# Editing a nanobody against an ABM domain protein from Chloroflexota

The target is an ABM domain-containing protein from a Chloroflexota bacterium: MPPHRQRPRADGARRPARRRERLVSVRLAALFVATPGGEQRLREVLESDARSTQSEEGAERFEVFVSAEDARRLVLVEQWRSQEDLDAHKLSDHRNETHAALHGEDILEDLEIWICEPRDGPA

The starting binder is a 126-residue nanobody: EVQLLESGGGLVQAGDSLRLSCAASGRTSSINSMGWFRQAPGKEREFVAAIILSGGSTYYADSVKGRFTISRDNAKNTVYLQMNSLKPEDTAIYYCAASKFSTTHGLDFDILYTYWGQGTQVTVSS

Here is the predicted structure of the unmutated complex.
Amino acid sequence: MPPHRQRPRADGARRPARRRERLVSVRLAALFVATPGGEQRLREVLESDARSTQSEEGAERFEVFVSAEDARRLVLVEQWRSQEDLDAHKLSDHRNETHAALHGEDILEDLEIWICEPRDGPA
Amino acid sequence: EVQLLESGGGLVQAGDSLRLSCAASGRTSSINSMGWFRQAPGKEREFVAAIILSGGSTYYADSVKGRFTISRDNAKNTVYLQMNSLKPEDTAIYYCAASKFSTTHGLDFDILYTYWGQGTQVTVSS
């Protein structure tokens, strides 16, 4: 129901539009490949970030998974209440510590990030 | 290691053009993509543009599409940002960044970038 930041409209009374009335959630999948021998440290870095992220307002999901087939492959599944909440996360000390570890400690061979759209939703 | 040095910033009026340069030195063979980010006072650093060095594919933030063009010069290990139709909202420190990852996804996320320049100021007055 915003709409009314500045000027209410004369004819838009009670029909909230289906245009957008709510914050748009943000969903990410970050796909990591550890360097050979860096698997345990990469997992520790990401799990520590996930533990610190649990207390952030708007962090709806922040979960680390390790491939059952290849311990060098990890995925971080993220869901944020809004873009503003994700932006605030990017300024946090623990996210900055994660960034420094990922690039300063020879543990990360590859990283890819997908912005995801839900298809079926939580059932 | 890799060092990145930006140049070409300055004070211009709305509607003007500027071209930024980023010269990469050091172990440049380890770089697979380069990009530009910018930070206005009191705001978060935001993505502007990126280029994948091997194939030349380019990516742009919606706010600059059609006005900015990223390009490269392999002979000089240099990436350029041509900024046309500048607006006061483009006022920021512009940072060059480089990624060692070969991915084509997520280039708009700062966490992909290992190396960063110190920035060059662009100021657009109305």
């Amino acid at each position: 129901m915003p709409p009314h930041r500045q000027r209410p409209r004369a004819d838009g009374a009670r029909r909230p539009a289906r245009r957008r009335e709510r914050l748009v959630s943000v969903r990410l999948a970050a796909l990591f490949v550890a360097t050979p021998g860096g698997e345990q440290r990469l997992r520790e870095v990401l799990e520590s970030d996930a533990r610190s992220t649990q207390s952030e307002e708007g962090a709806e999901r922040f979960e680390v998974f390790v491939s059952a087939e290849d311990a060098r492959r990890l995925v971080l599944v993220e869901q944020w209440r809004s873009q503003e909440d994700l932006d605030a996360h990017k300024l946090s000390d623990h996210r900055n510590e994660t960034h420094a570890a990922l690039h300063g400690e020879d543990i990360l061979e590859d990283l890819e990030i997908w912005i995801c759209e839900p298809r079926d939703g939580p059932a | 290691e890799v060092q990145l040095l930006e140049s070409g910033g300055g004070l211009v009026q709305a509607g003007d053009s500027l071209r930024l340069s980023c010269a990469a030195s050091g172990r440049t063979s380890s770089i697979n993509s380069m990009g530009w980010f910018r930070q206005a006072p009191g705001k978060e650093r935001e993505f502007v543009a990126a280029i994948i060095l091997s194939g030349g594919s380019t990516y742009y933030a919606d706010s600059v599409k059609g006005r900015f063009t990223i390009s490269r010069d392999n002979a000089k290990n240099t990436v350029y940002l041509q900024m046309n139709s500048l607006k006061p909202e483009d006022t920021a420190i512009y940072y060059c960044a480089a990624s060692k990852f070969s991915t084509t996804h997520g280039l708009d996320f700062d966490i992909l970038y290992t190396y960063w320049g110190q920035g060059t100021q662009v100021t657009v007055s109305s």

The site spans a helical stretch of the target, including R95, H99, L102 and H103, and a strand running from E109 to I115, with L28 nearby. The binder meets it mainly through CDR3, while framework residue E44 rests against target D87 and L91. Numbering is sequential along each chain and follows no antibody scheme. All structures and binding outcomes here are computed, not measured.

## Trial 1: I111F

Binder I111, in CDR3, lies against target R95, H99 and L102, and its backbone hydrogen-bonds to target H103. In predicted binding, I111F improves on the starting design and is carried forward.

F111 keeps these contacts and also reaches target T98 and L111, although binder T103 and L112 lose some packing on the strand. The ring probably fills this largely nonpolar patch between helix and strand better than isoleucine does.

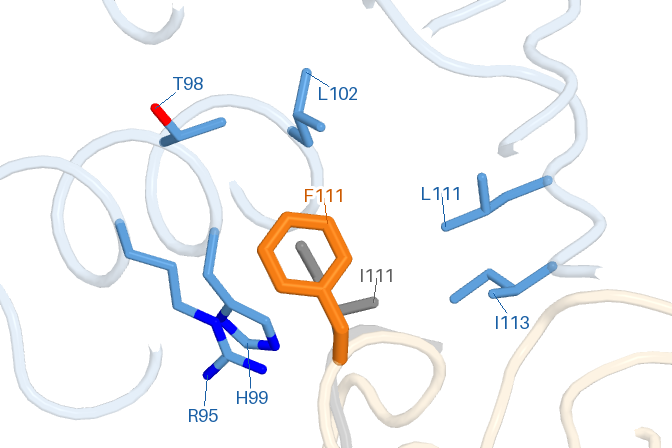
I111F with target R95, T98, H99, L102, L111 and I113, showing the old side chain in gray, the new one in orange and the target's residues in blue. Only one of the repeated predictions is pictured each time, with dashes for its possible hydrogen bonds; the text goes by what most predictions agree on, which may be fewer bonds.

## Trial 2: S33A/H105P

Binder S33, in CDR1, has no steady contact with the target. H105, in CDR3, packs against target E112 and W114 and makes a backbone hydrogen bond with target I113. The pair is likely to be very detrimental to binding, and is dropped.

No reliable complex emerges. H105P is the natural suspect, being at the interface, but this trial cannot separate the edits.

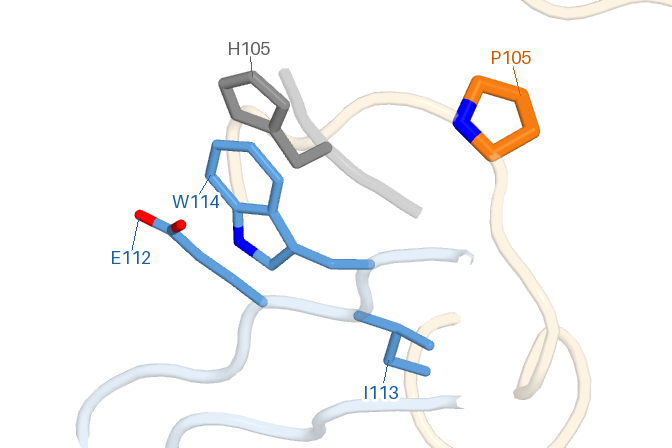
H105P laid onto the earlier design's pose, with target E112, I113 and W114.

## Trial 3: H105P

The same histidine, beside target E112, I113 and W114, now changes alone. The prediction is a large regression from the best design so far, which stays in place.

Again the binder finds no convincing pose, so the proline suffices to explain the previous result. It may constrain the loop unfavorably in this particular sequence, though there are no contacts to confirm that.

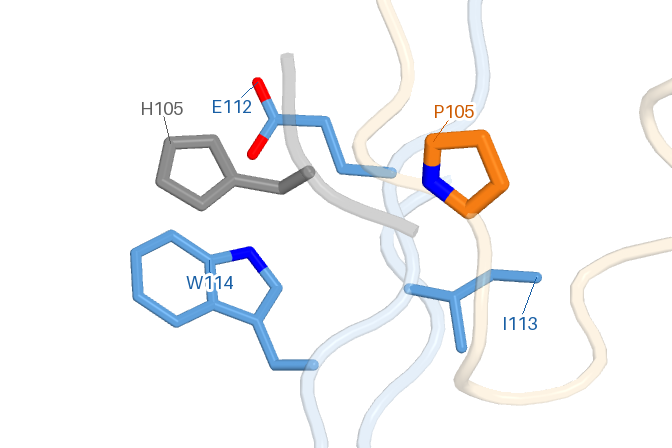
H105P alone, superposed on the earlier pose, with target E112, I113 and W114.

## Trial 4: F101D/F109M/F111M

Three CDR3 phenylalanines change. F101 covers target H103 and L108 through L111, F109 touches target L28, I113 and I115, and F111 occupies the patch by target L102. Together the edits make the modelled binder far less sticky, and none is kept.

The pose is too uncertain to read. Much aromatic surface disappears, and D101 would bring negative charge near target E109 and D110, but no single edit can be blamed.

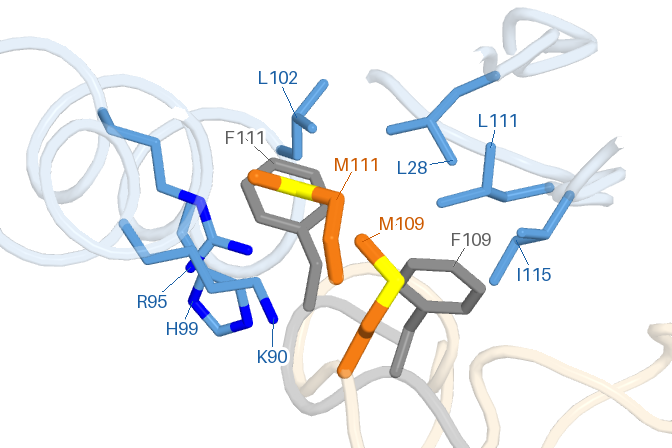
F111M and F109M with target L28, K90, R95, H99, L102, L111 and I115.

## Trial 5: N32Y/F109N

Binder N32, in CDR1, makes no lasting contact, while F109 packs against target L28, I113 and I115. In predicted binding, the pair is a step forward and becomes the best design so far.

Y32 also stays off the target. The pose shifts, and N109 hydrogen-bonds to target R95 while still touching I113. Binder T103 and H105 both gain hydrogen bonds to target E112. An amide suits the neighboring arginine, which may explain the gain, though an indirect effect of Y32 remains possible.

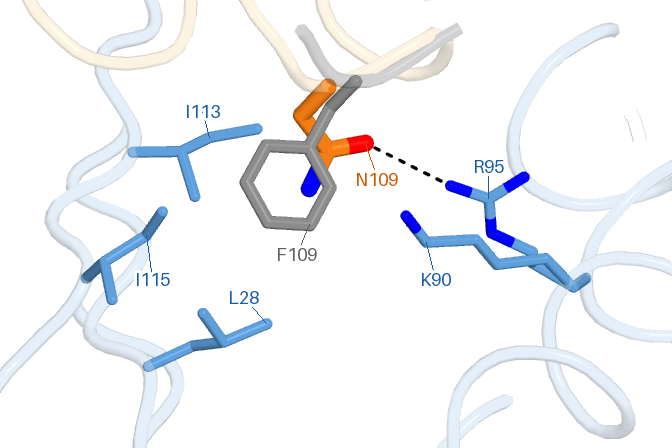
F109N with target L28, K90, R95, I113 and I115.

## Trial 6: S102K/G106Y

In CDR3, S102 only grazes target D110, and G106 pairs its backbone with that of target I113. These edits are expected to harm binding severely, and are set aside.

K102 makes a backbone hydrogen bond to target D110, and Y106 packs on target I113, W114 and I115. However, the pose moves, the backbone bonds from binder 105 and 106 to the strand vanish, and so do the hydrogen bonds to target E112. A bulky residue at 106 plausibly keeps the backbones apart, although it is not tested alone.

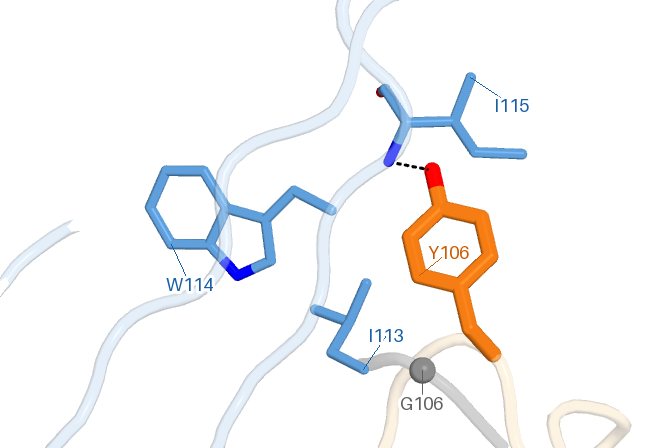
G106Y with target I113, W114 and I115.

## Trial 7: S102N/H105P/D108G

Binder S102 and D108 brush target D110 and I115, respectively. H105 hydrogen-bonds to target E112, pairs with the I113 backbone and packs on W114. The prediction is essentially no change from the best design so far, which is retained.

N102 remains marginal and G108 has no steady contact. P105 packs on target E112 and W114 and keeps the backbone bond to I113, while binder T103 loses hold of E112. Proline is therefore tolerated here. Perhaps G108 loosens the loop, or the edits from trial 5 help; the contacts do not settle it.

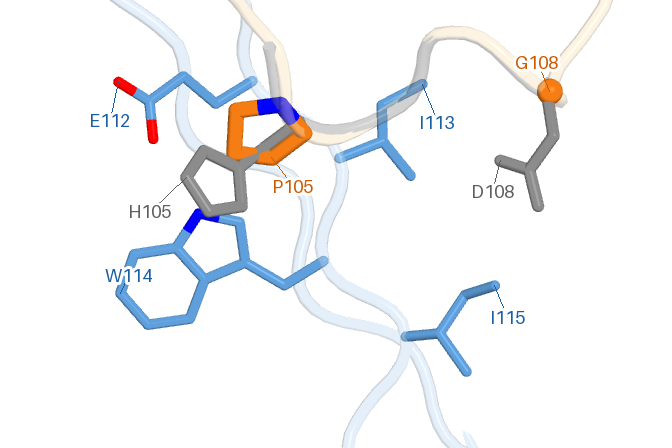
H105P and D108G with target E112, I113, W114 and I115.

## Trial 8: Y113N

Binder Y113, late in CDR3, hydrogen-bonds through its backbone to target H99. The edit renders the binder much less sticky in the model, and is discarded.

N113 loses that bond and merely skims target L111. The pose shifts, and binder T103 and H105 no longer hydrogen-bond to target E112. Since the original contact is through the backbone, the tyrosine side chain may act indirectly, by supporting the loop's shape.

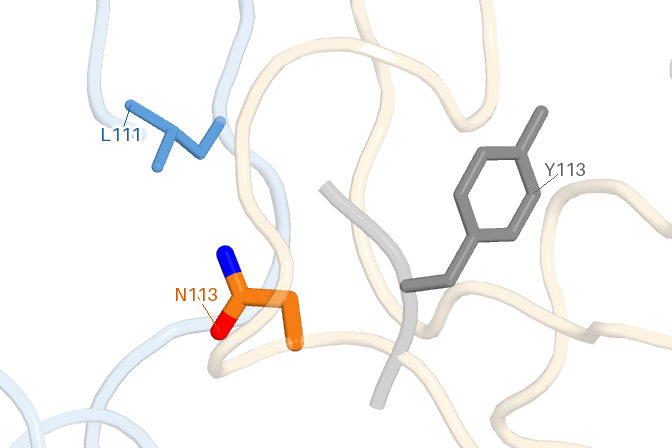
Y113N with target L111, the old binder laid onto the new pose.

## Trial 9: F101I/D108E/Y113N

Binder F101 lies across target H103 and L108 through L111, D108 is at the fringe by target I115, and Y113 bonds to target H99. For predicted binding, this is a long step backward, and the best design so far stands.

No dependable pose is found. Y113N is already damaging alone, so we learn little about the other edits.

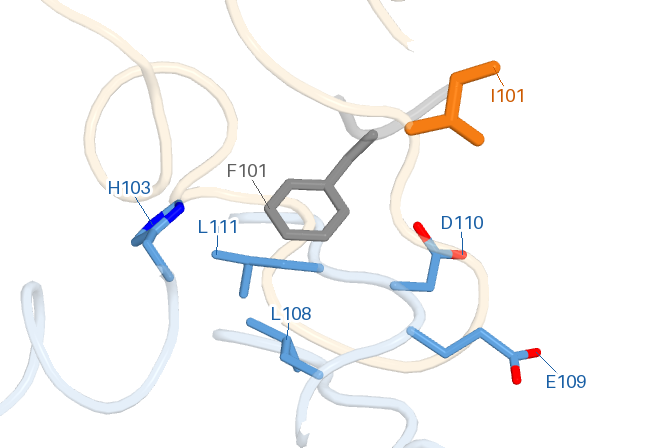
F101I laid onto the earlier design's pose, with target H103, L108, E109, D110 and L111.

## Trial 10: G106D/Y113T/T114S

Binder G106 and Y113 make backbone bonds to target I113 and H99, respectively, while T114 hydrogen-bonds to and packs against target H103. The combination is likely to be highly unfavorable for binding, and is not kept.

The model cannot place the binder with confidence. Disturbing its attachments to strand and helix at once may be too much, but the individual costs are unknown.

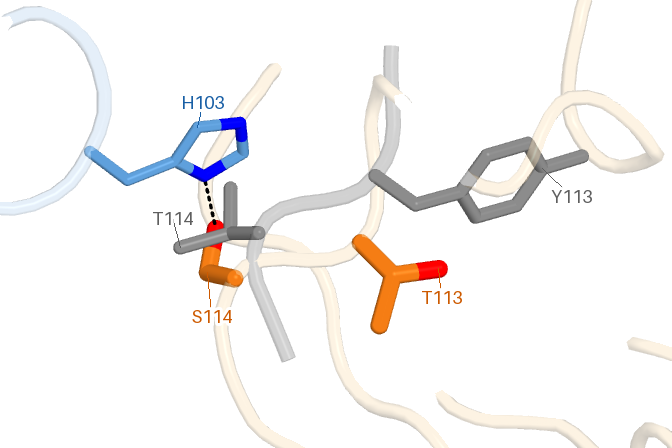
Y113T and T114S with target H103.

## Trial 11: T103K/Y113T

Binder T103, in CDR3, packs against and hydrogen-bonds to target E112, and Y113 bonds to target H99. The computed result is a steep regression from the best design so far, so both edits are dropped.

T113 preserves the backbone bond. Lysine might seem a good partner for target E112, yet K103 makes no steady contact, and binder H105 loses its bonds to target E112 and I113. The short threonine may fit this spot better, though losing the tyrosine could also be responsible.

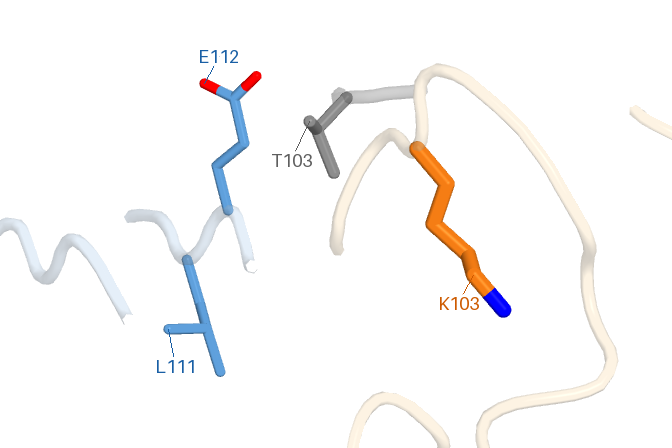
T103K with target L111 and E112.

## Trial 12: F111S

Binder F111 packs among target R95, T98, H99, L102, L111 and I113, with its backbone bonded to H103. F111S is predicted to leave the binder far less sticky, and is rejected.

S111 keeps the backbone bond and hydrogen-bonds to target R95, but the packing is gone. In the shifted pose, binder N109 trades target R95 for K90, binder D110 gains a salt bridge to K90, and H105 loses its backbone bond to the strand. The new polar contacts apparently cannot make up for leaving the hydrophobic patch unfilled.

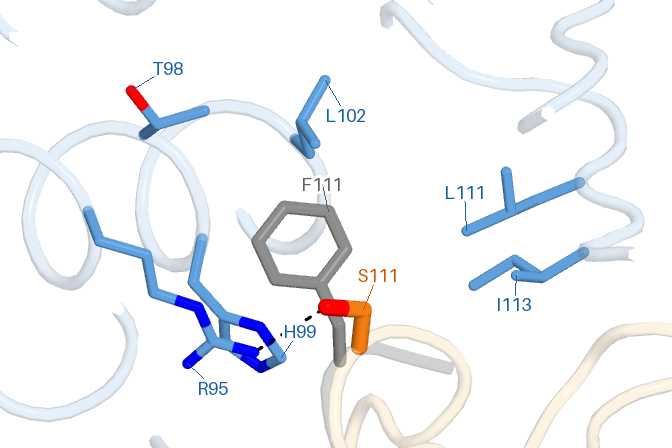
F111S with target R95, T98, H99, L102, L111 and I113.

## Trial 13: N109M

Binder N109 hydrogen-bonds to target R95 and touches I113. In predicted binding, N109M is a step backward, and the asparagine stays.

M109 packs on target L28 and I113, much as the original phenylalanine did. The R95 bond is lost, the pose shifts, and the hydrogen bonds to target E112 disappear. This roughly reverses the changes of trial 5, suggesting that a polar partner for R95 is worth more here than extra hydrophobic contact.

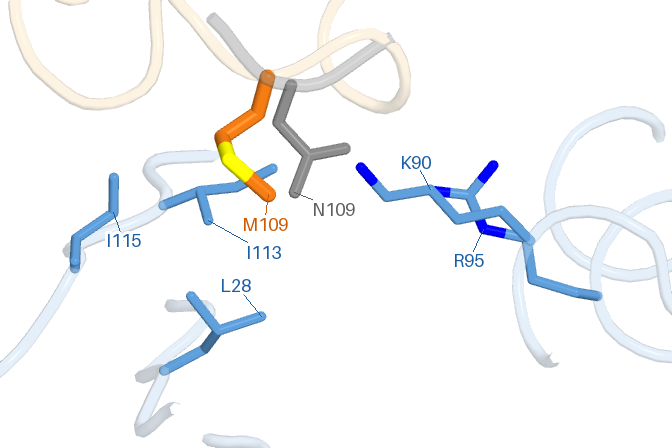
N109M with target L28, K90, R95, I113 and I115.

## Trial 14: M34V/K100R/F111L

Binder M34, in CDR1, has no steady target contact. K100, in CDR3, lightly touches target H103 and L108, and F111 fills the patch between helix and strand. These edits are likely to benefit binding, and are carried forward.

V34 remains off the interface, while R100 hydrogen-bonds to the backbone of target L108. Binder L111 keeps the phenylalanine's contacts except with target T98. The pose shifts, and H105 gives up its bond to target E112. Arginine's longer reach may help, and leucine seems sufficient for the patch, but the credit belongs to the set.

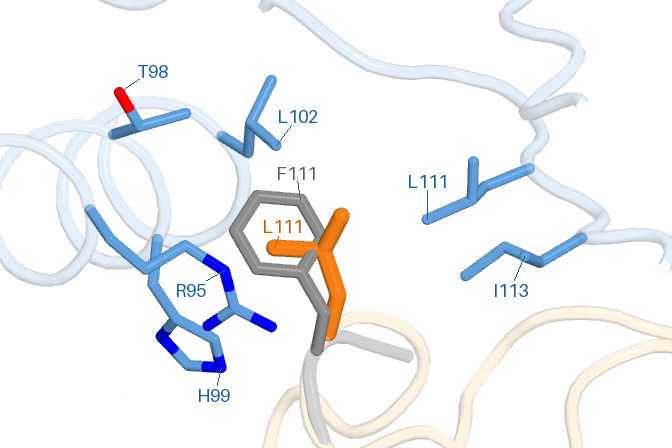
F111L with target R95, T98, H99, L102, L111 and I113.

## Trial 15: F101S/G106A/Y113F

Binder F101 covers target H103 and L108 through L111, while G106 and Y113 make their backbone bonds to target I113 and H99. The prediction is a major regression from the best design so far, and the edits are dropped.

S101 hydrogen-bonds to the backbone of target L111 but gives up the ring's broad packing. A106 touches target I113 without pairing with it, and F113 only brushes target H99 and H103. As the pose moves, binder T103 and H105 also lose their bonds to the strand. Any of the edits could contribute.

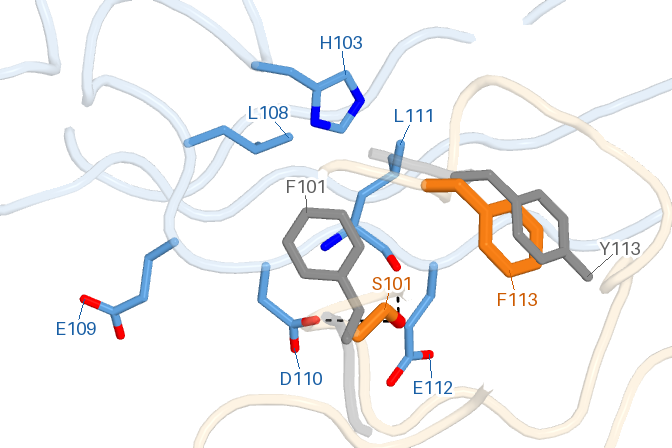
F101S and Y113F with target H103, L108, E109, D110, L111 and E112.

## The final design

The best design overall comes from trial 14 and differs from the start by N32Y/M34V/K100R/F109N/I111L. Its interface is modelled with confidence, and it is predicted to bind far better than the starting design.

Its sequence is: EVQLLESGGGLVQAGDSLRLSCAASGRTSSIYSVGWFRQAPGKEREFVAAIILSGGSTYYADSVKGRFTISRDNAKNTVYLQMNSLKPEDTAIYYCAASRFSTTHGLDNDLLYTYWGQGTQVTVSS

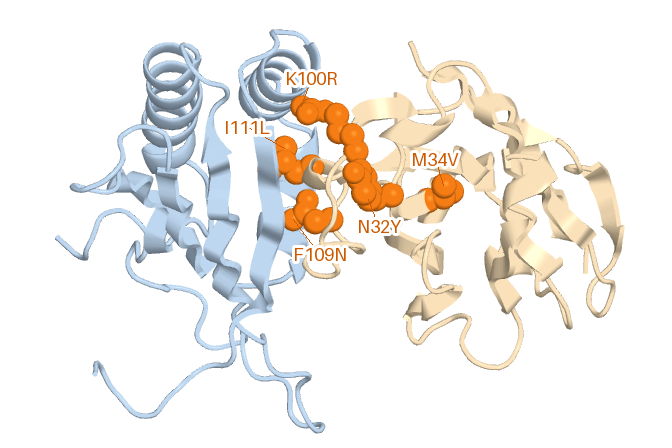
The final complex, with the target in pale blue, the binder in pale orange and the side chains that differ from the start as orange spheres.

## What this target wants

The predictions favor a CDR3 that holds helix and strand together. Binder position 111 needs a sizeable hydrophobic side chain, phenylalanine or leucine, against target R95, H99, L102, L111 and I113. Polar residues suit the area around target R95, where binder N109 makes a hydrogen bond and D110 a salt bridge.

Along the strand, the models favor binder F101 for broad packing, a short polar T103 against target E112, and H105 and G106 pairing with the target I113 backbone. Binder R100 bonds to the backbone of target L108, while Y113 and T114 hold target H99 and H103.

The predictions argue against serine at binder 111, methionine at 109 and asparagine at 113, each unfavorable alone. Proline at 105 is risky and depends on context. Every variant replacing F101, T103 or G106 also fares poorly, though always alongside other edits, so the case for keeping those residues is less direct.